Tuning a nanobody against a TNase-like protein

The target was a TNase-like domain-containing protein from Actinomycetes.

Target sequence: MKALGGIATAAIAVLAAGGIKAALPGAPADPAGSEATATRVRVVVVLDGDTLRVEDLDGGDLGRVRLLGIDAPEVAHPPTPAECYSTEATEQLEQLAPVGSTVFLTTDIGQPDRDRYGRMLRYVDHAGTDAARELLAAGAARVYDTDQQLARETDFAAAAQDAHGAETGLWGNC

Starting nanobody, numbered sequentially along the chain: DVQLQESGGGLVQAGGSLRLSCAASGSISSFMLMGWWRQAPGKEREFVARIMSGGSTLLADSVKGRFTISIDSAENTLALQMNRLKPEDTAVYYCFAYDDDLYWGQGTQVTVSS

Co-folded model of the target and the binder:
Amino acid sequence: MKALGGIATAAIAVLAAGGIKAALPGAPADPAGSEATATRVRVVVVLDGDTLRVEDLDGGDLGRVRLLGIDAPEVAHPPTPAECYSTEATEQLEQLAPVGSTVFLTTDIGQPDRDRYGRMLRYVDHAGTDAARELLAAGAARVYDTDQQLARETDFAAAAQDAHGAETGLWGNC
Amino acid sequence: DVQLQESGGGLVQAGGSLRLSCAASGSISSFMLMGWWRQAPGKEREFVARIMSGGSTLLADSVKGRFTISIDSAENTLALQMNRLKPEDTAVYYCFAYDDDLYWGQGTQVTVSS
């Protein structure tokens, strides 16, 4: 994705870590379902149910992270009001990726590194737990359809189906 | 171009109280959120508390029940009321604010003697 070449400081760190992963080239026979690089970062702000602000472990701002594969209810952006369950989704992400904690950001080879807003597109893992999967299981987000299959698609779909069928979270309260 | 300035730090005995203030050069109502982090000598920065523009608060477990975060709209300041202070609360306390960018104050020293 040469169009994503606007990589700042985070891209330099990703290239170093990606260089290790790039030393194991395989034909991308199935770009969906491939995870590549995990980077350890600190959570500084939880903005809503699918967006974080993070820094490197030395305190350098790395910008925003958008959780891959989910779409949480939007918080209020005046004049636009909050969507149903947005406060609950934000609070659940704060529990899953607590402010001040370190988490792992993992890229998906089949997905762009950043979206059009410059947010890093990542899976977020804290203490062995995938935040996006847990938000889906809690009914705090919906599956977000992507053009290419996500590496974690099967786990996400199963969690979302169970939450929907049990009318958990937004499915029972919206 | 946002400027944040902390005040209210100082020396206090264990069990005492301090109130920190953070003044902003612009209206604090324009930030999505504001809060406090701290850093003790030899330690990593530690989250203390934040308050969102809608009034929702979050406090670190280490300070729950002892610290209160608030906004004083009339004074255009963020405040941190710190009660029942312990020696482990000794740190430089930094105000921060977020509105698309992160803004940090210069810090104010809090020292809690036993």

All structures and outcomes here came from computation rather than measurement.

Round 1 made S56D+Y98F in the starting nanobody, a pair predicted to be very harmful. Ser56 in CDR2 had no stable contact, while Tyr98 in CDR3 had rested against the target's Leu47 and Arg53. With a negative charge added at one site and a hydroxyl removed at the other, the binder could no longer be placed reliably, leaving the cause unclear.

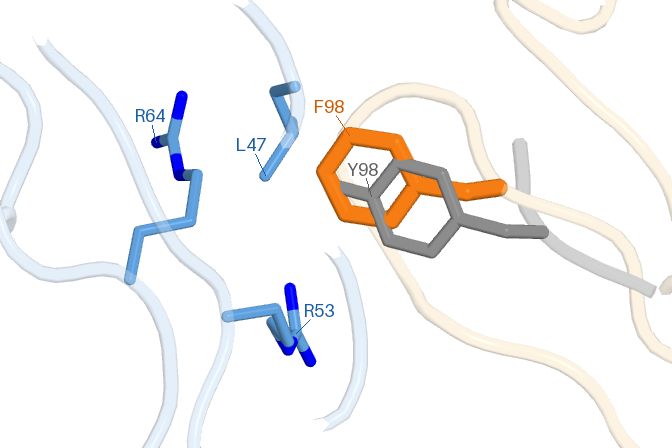
Y98F, with the old side chain in gray, the new one in orange, and target residues Leu47, Arg53 and Arg64 in blue. Dashes in these pictures mark polar contacts in a single prediction; only those that persist from model to model count as bonds in the text.

In round 2, L58T+D100A was also predicted to do severe harm. Leu58 in CDR2 had leaned on the target's Glu94, and Asp100 in CDR3 had made a backbone hydrogen bond to the target's Arg53. Both side chains became smaller, and an acid disappeared near a positive charge, but no dependable complex emerged to show which loss mattered.

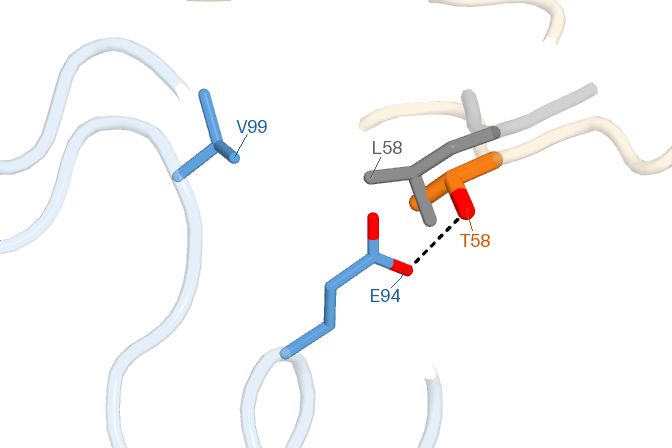
L58T beside target residues Glu94 and Val99.

Round 3 tried M32F+D101T, which was predicted to be harmless but no real gain. In CDR1, Phe32 lay against the target's Leu47 as methionine had, one hydrophobic group standing in for another. In CDR3, Thr101 lost the aspartate's faint contact with the target's Arg53, while the binder's Tyr98 gained a hydrogen bond to that arginine. The starting design was kept.

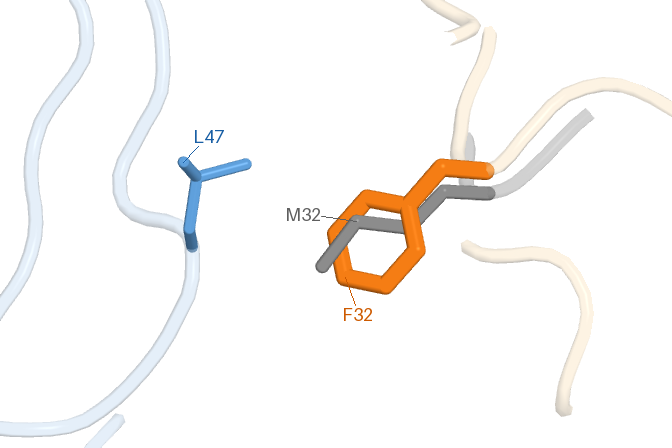
M32F next to the target's Leu47.

Y98L+D101L, in round 4, came out as strongly harmful in the prediction. It removed the aromatic ring that had covered the target's Leu47 and Arg53, along with an acid near Arg53, and left the binding mode uncertain. Since position 101 had just tolerated threonine, leucine at 98 was the likelier culprit, though neither replacement was tested alone.

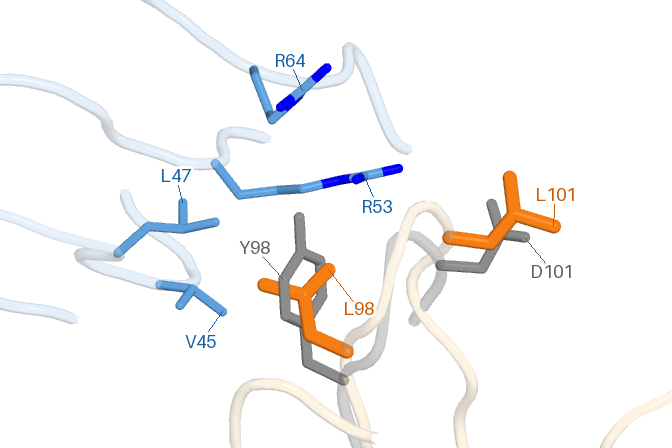
Y98L+D101L with target residues Val45, Leu47, Arg53 and Arg64.

Round 5 brought D100L+L102Y, and the predicted harm was again large. Asp100 had supplied the backbone hydrogen bond to the target's Arg53, and Leu102, also in CDR3, had nestled against the target's Val44 and Arg53. The variant had no convincing placement. Tyrosine may have fitted that spot poorly, or the loop may have needed its aspartate.

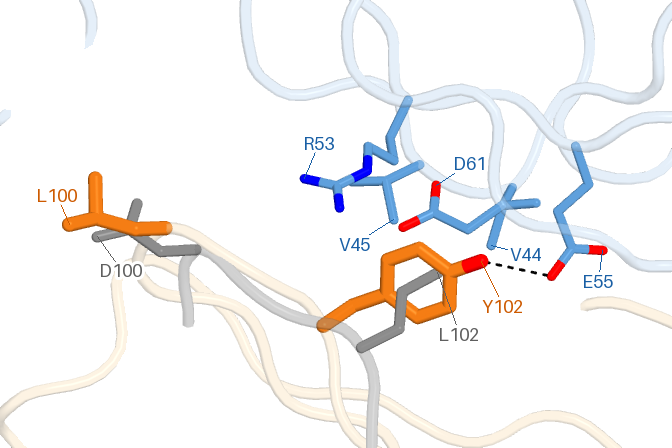
D100L+L102Y near target residues Val44, Arg53 and Asp61.

Round 6 introduced L33V+M52F, which was predicted to be helpful. Val33 in CDR1 kept the contact leucine had made with the target's Val45. In CDR2, where Met52 had lacked a lasting partner, Phe52 settled against the target's Thr90. A rigid ring plausibly offered a better packing surface than flexible methionine, although the valine may also have contributed. Both replacements were carried forward.

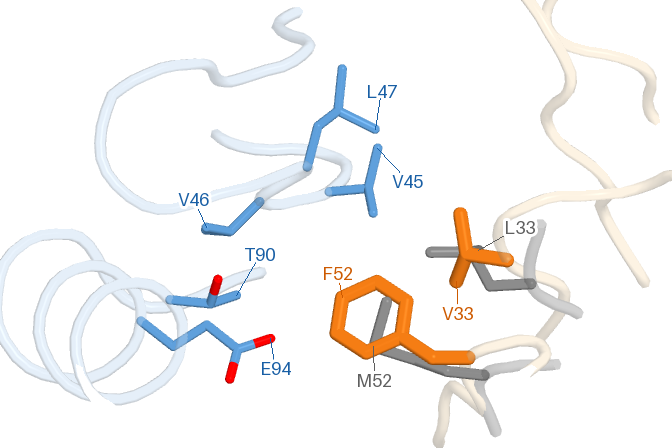
L33V+M52F with target residues Val45, Leu47 and Thr90.

Built on that design, S56R+F96I in round 7 was predicted to help as well. Ser56 had only grazed the target's Glu91, whereas the longer, positively charged arginine formed a salt bridge with it and lay against the target's helical Thr87. Ile96 in CDR3 brushed the target's Val44, where phenylalanine had made no consistent contact, and framework Trp37 regained its packing with the target's Val99. The pair shared the credit and joined the best design so far.

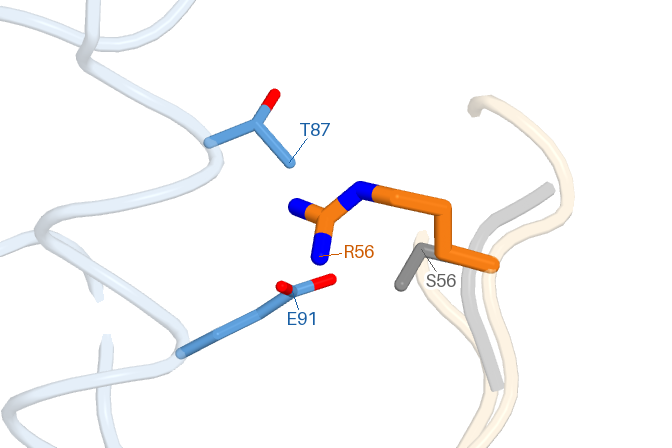
S56R alongside target residues Thr87 and Glu91.

For round 8, L58V+L102M, the prediction was very harmful. Leu58 had by then been only lightly touching the target's Glu94, while Leu102 still sat against the target's Val44 and Arg53. Both replacements stayed hydrophobic, yet no reliable complex resulted, suggesting that shape mattered at one or both sites.

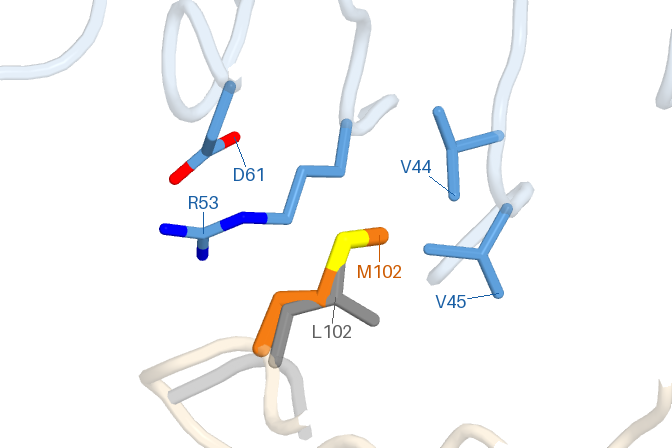
L102M among target residues Val44, Val45, Arg53 and Asp61.

Round 9 paired Y98H+L102V and was predicted to be highly harmful. The two original side chains had both pressed on the target's Arg53, with the tyrosine also reaching its Leu47 and the leucine its Val44. Shrinking both may have left this patch poorly covered, but the model was too uncertain to show new contacts.

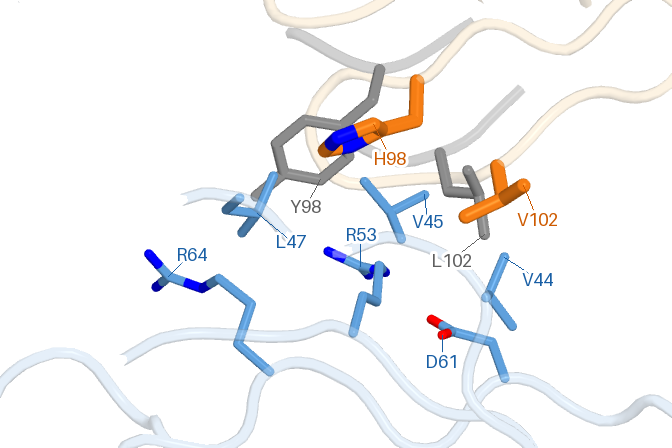
Y98H+L102V with target residues Val44, Leu47, Arg53 and Arg64.

In round 10, V33L+L58Y carried a large predicted harm. Val33 had been touching the target's Val45 and Leu58 skimming its Glu94, and afterward the binder's position was unresolved. Leucine at 33 had been compatible with the starting complex, so suspicion fell more on the bulky tyrosine at 58.

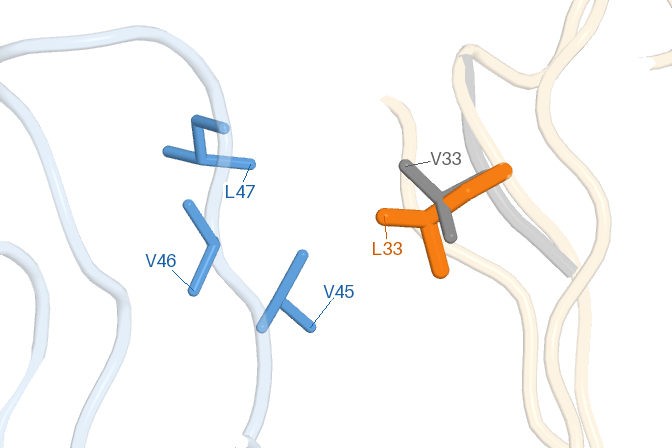
V33L, laid onto the earlier design's pose, with target residues Val45, Val46 and Leu47.

Round 11 tested F52V+Y98F, which was predicted to be harmful. Val52 lost the ring's contact with the target's Thr90, probably because it was too short. Phe98 still met the target's Leu47 and Arg53 and added its Val45. That pointed toward position 52 as the source of the loss, without clearing the missing hydroxyl at 98.

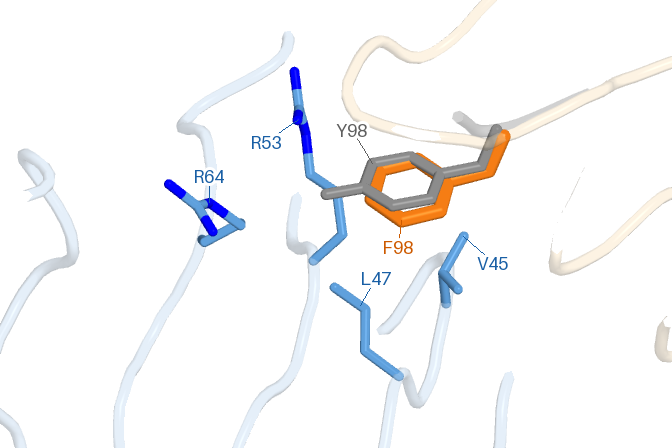
Y98F against target residues Val45, Leu47, Arg53 and Arg64.

L58F+L102R followed in round 12 and was predicted to be severely harmful. A ring replaced the leucine bordering the target's Glu94, and a positive charge replaced the leucine lying on its Val44 and Arg53. No trustworthy arrangement was found. Repulsion from Arg53 was conceivable, but designs with uncharged replacements at 102 had fared similarly, so losing leucine's fit was another possibility.

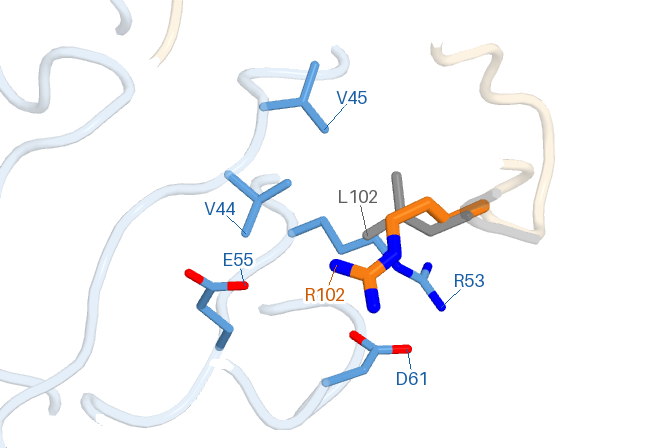
L102R near target residues Val44, Arg53, Glu55 and Asp61.

Round 13 made F52H+R56L, and the prediction showed great harm. The smaller, more polar His52 traded firm packing on the target's Thr90 for glancing contacts with its Val46, Leu47, Thr90 and Glu94. Leu56 touched the target's Glu91 but could not form a salt bridge, and no longer rested on its Thr87. Together they appeared to loosen CDR2's hold on the helix.

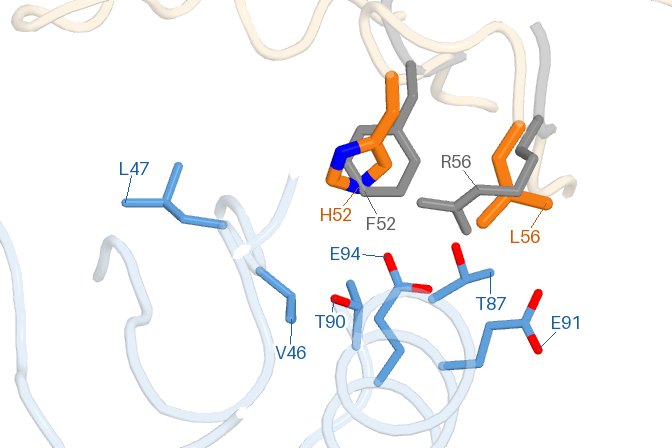
F52H+R56L with target residues Thr87, Thr90, Glu91 and Glu94.

V33L+Y98Q, in round 14, was predicted to be harmful. Leu33 met the target's Val45 just as valine had, so its contacts explained little. Gln98 kept the target's Leu47 but lost its Arg53, suggesting that a neutral amide was a poor substitute for the ring beside that arginine. The round 7 design remained the best so far.

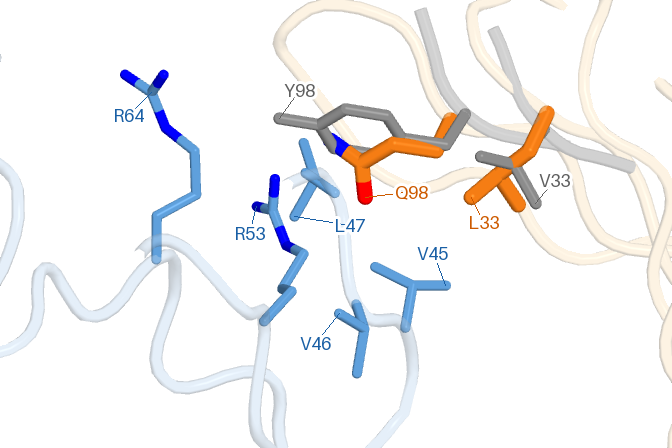
V33L+Y98Q beside target residues Val45, Leu47 and Arg53.

Round 15 combined M32N+Y98E, and the pair was predicted to be helpful. Glu98 preserved the tyrosine's packing against the target's Leu47 and Arg53 and added salt bridges to its Arg53 and Arg64. Position 32 stayed peripheral, brushing the target's Leu47 and Arg64 instead of Leu47 and His77. The binder's Asp99 also gained a backbone hydrogen bond to Arg64, and its Leu102 reached the target's Asp61. Glutamate is about the size of glutamine, so charge was a likely explanation, although the accompanying replacements differed between the two rounds. Both changes were kept.

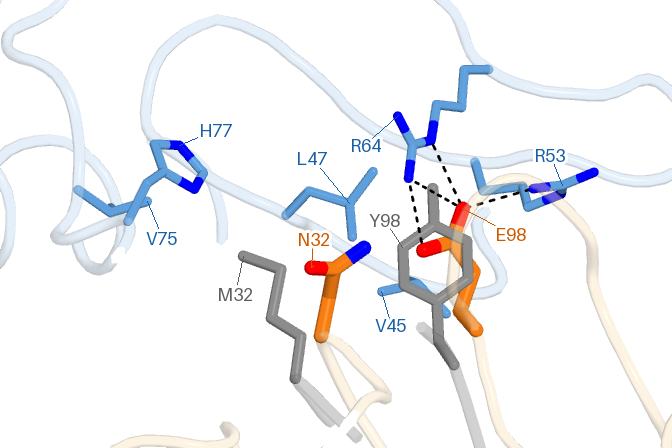
M32N+Y98E with target residues Leu47, Arg53, Arg64 and His77.

The best design overall carried M32N+L33V+M52F+S56R+F96I+Y98E and was predicted to be far better than the start, with a confidently modelled interface.

Final sequence: DVQLQESGGGLVQAGGSLRLSCAASGSISSFNVMGWWRQAPGKEREFVARIFSGGRTLLADSVKGRFTISIDSAENTLALQMNRLKPEDTAVYYCIAEDDDLYWGQGTQVTVSS

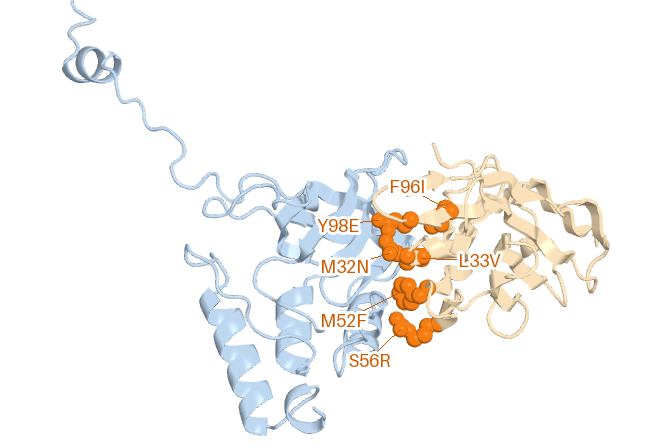
The whole final complex, with the target in pale blue, the binder in pale orange, and side chains that differ from the start as orange spheres.

Against this target, the predictions favored hydrophobic packing flanked by complementary charges. The binder's Val33 covered the target's Val45, while framework Trp37 and Phe47 between them covered its Val44, Val99 and Gly100. In CDR2, an aromatic Phe52 suited the target's Leu47 and Thr90, and a long Arg56 reached its Thr87, though the salt bridge to Glu91 did not persist in the final model. The binder's Arg45 and Arg50 paired with the target's Glu55 and Glu94, respectively. Opposite the target's Arg53 and Arg64, the preference was for an acidic CDR3, with salt bridges from Glu98 and Asp100, backbone hydrogen bonds involving Asp99 and Asp100, and Leu102 packed alongside.

The predictions disfavored designs with smaller side chains in place of Phe52, or with neutral substitutes for tyrosine at 98. Every design that replaced Leu58, Asp100 or Leu102 also lost its well-defined binding mode. Because those replacements always came in pairs, none was individually convicted, but the predictions favored leaving all three alone.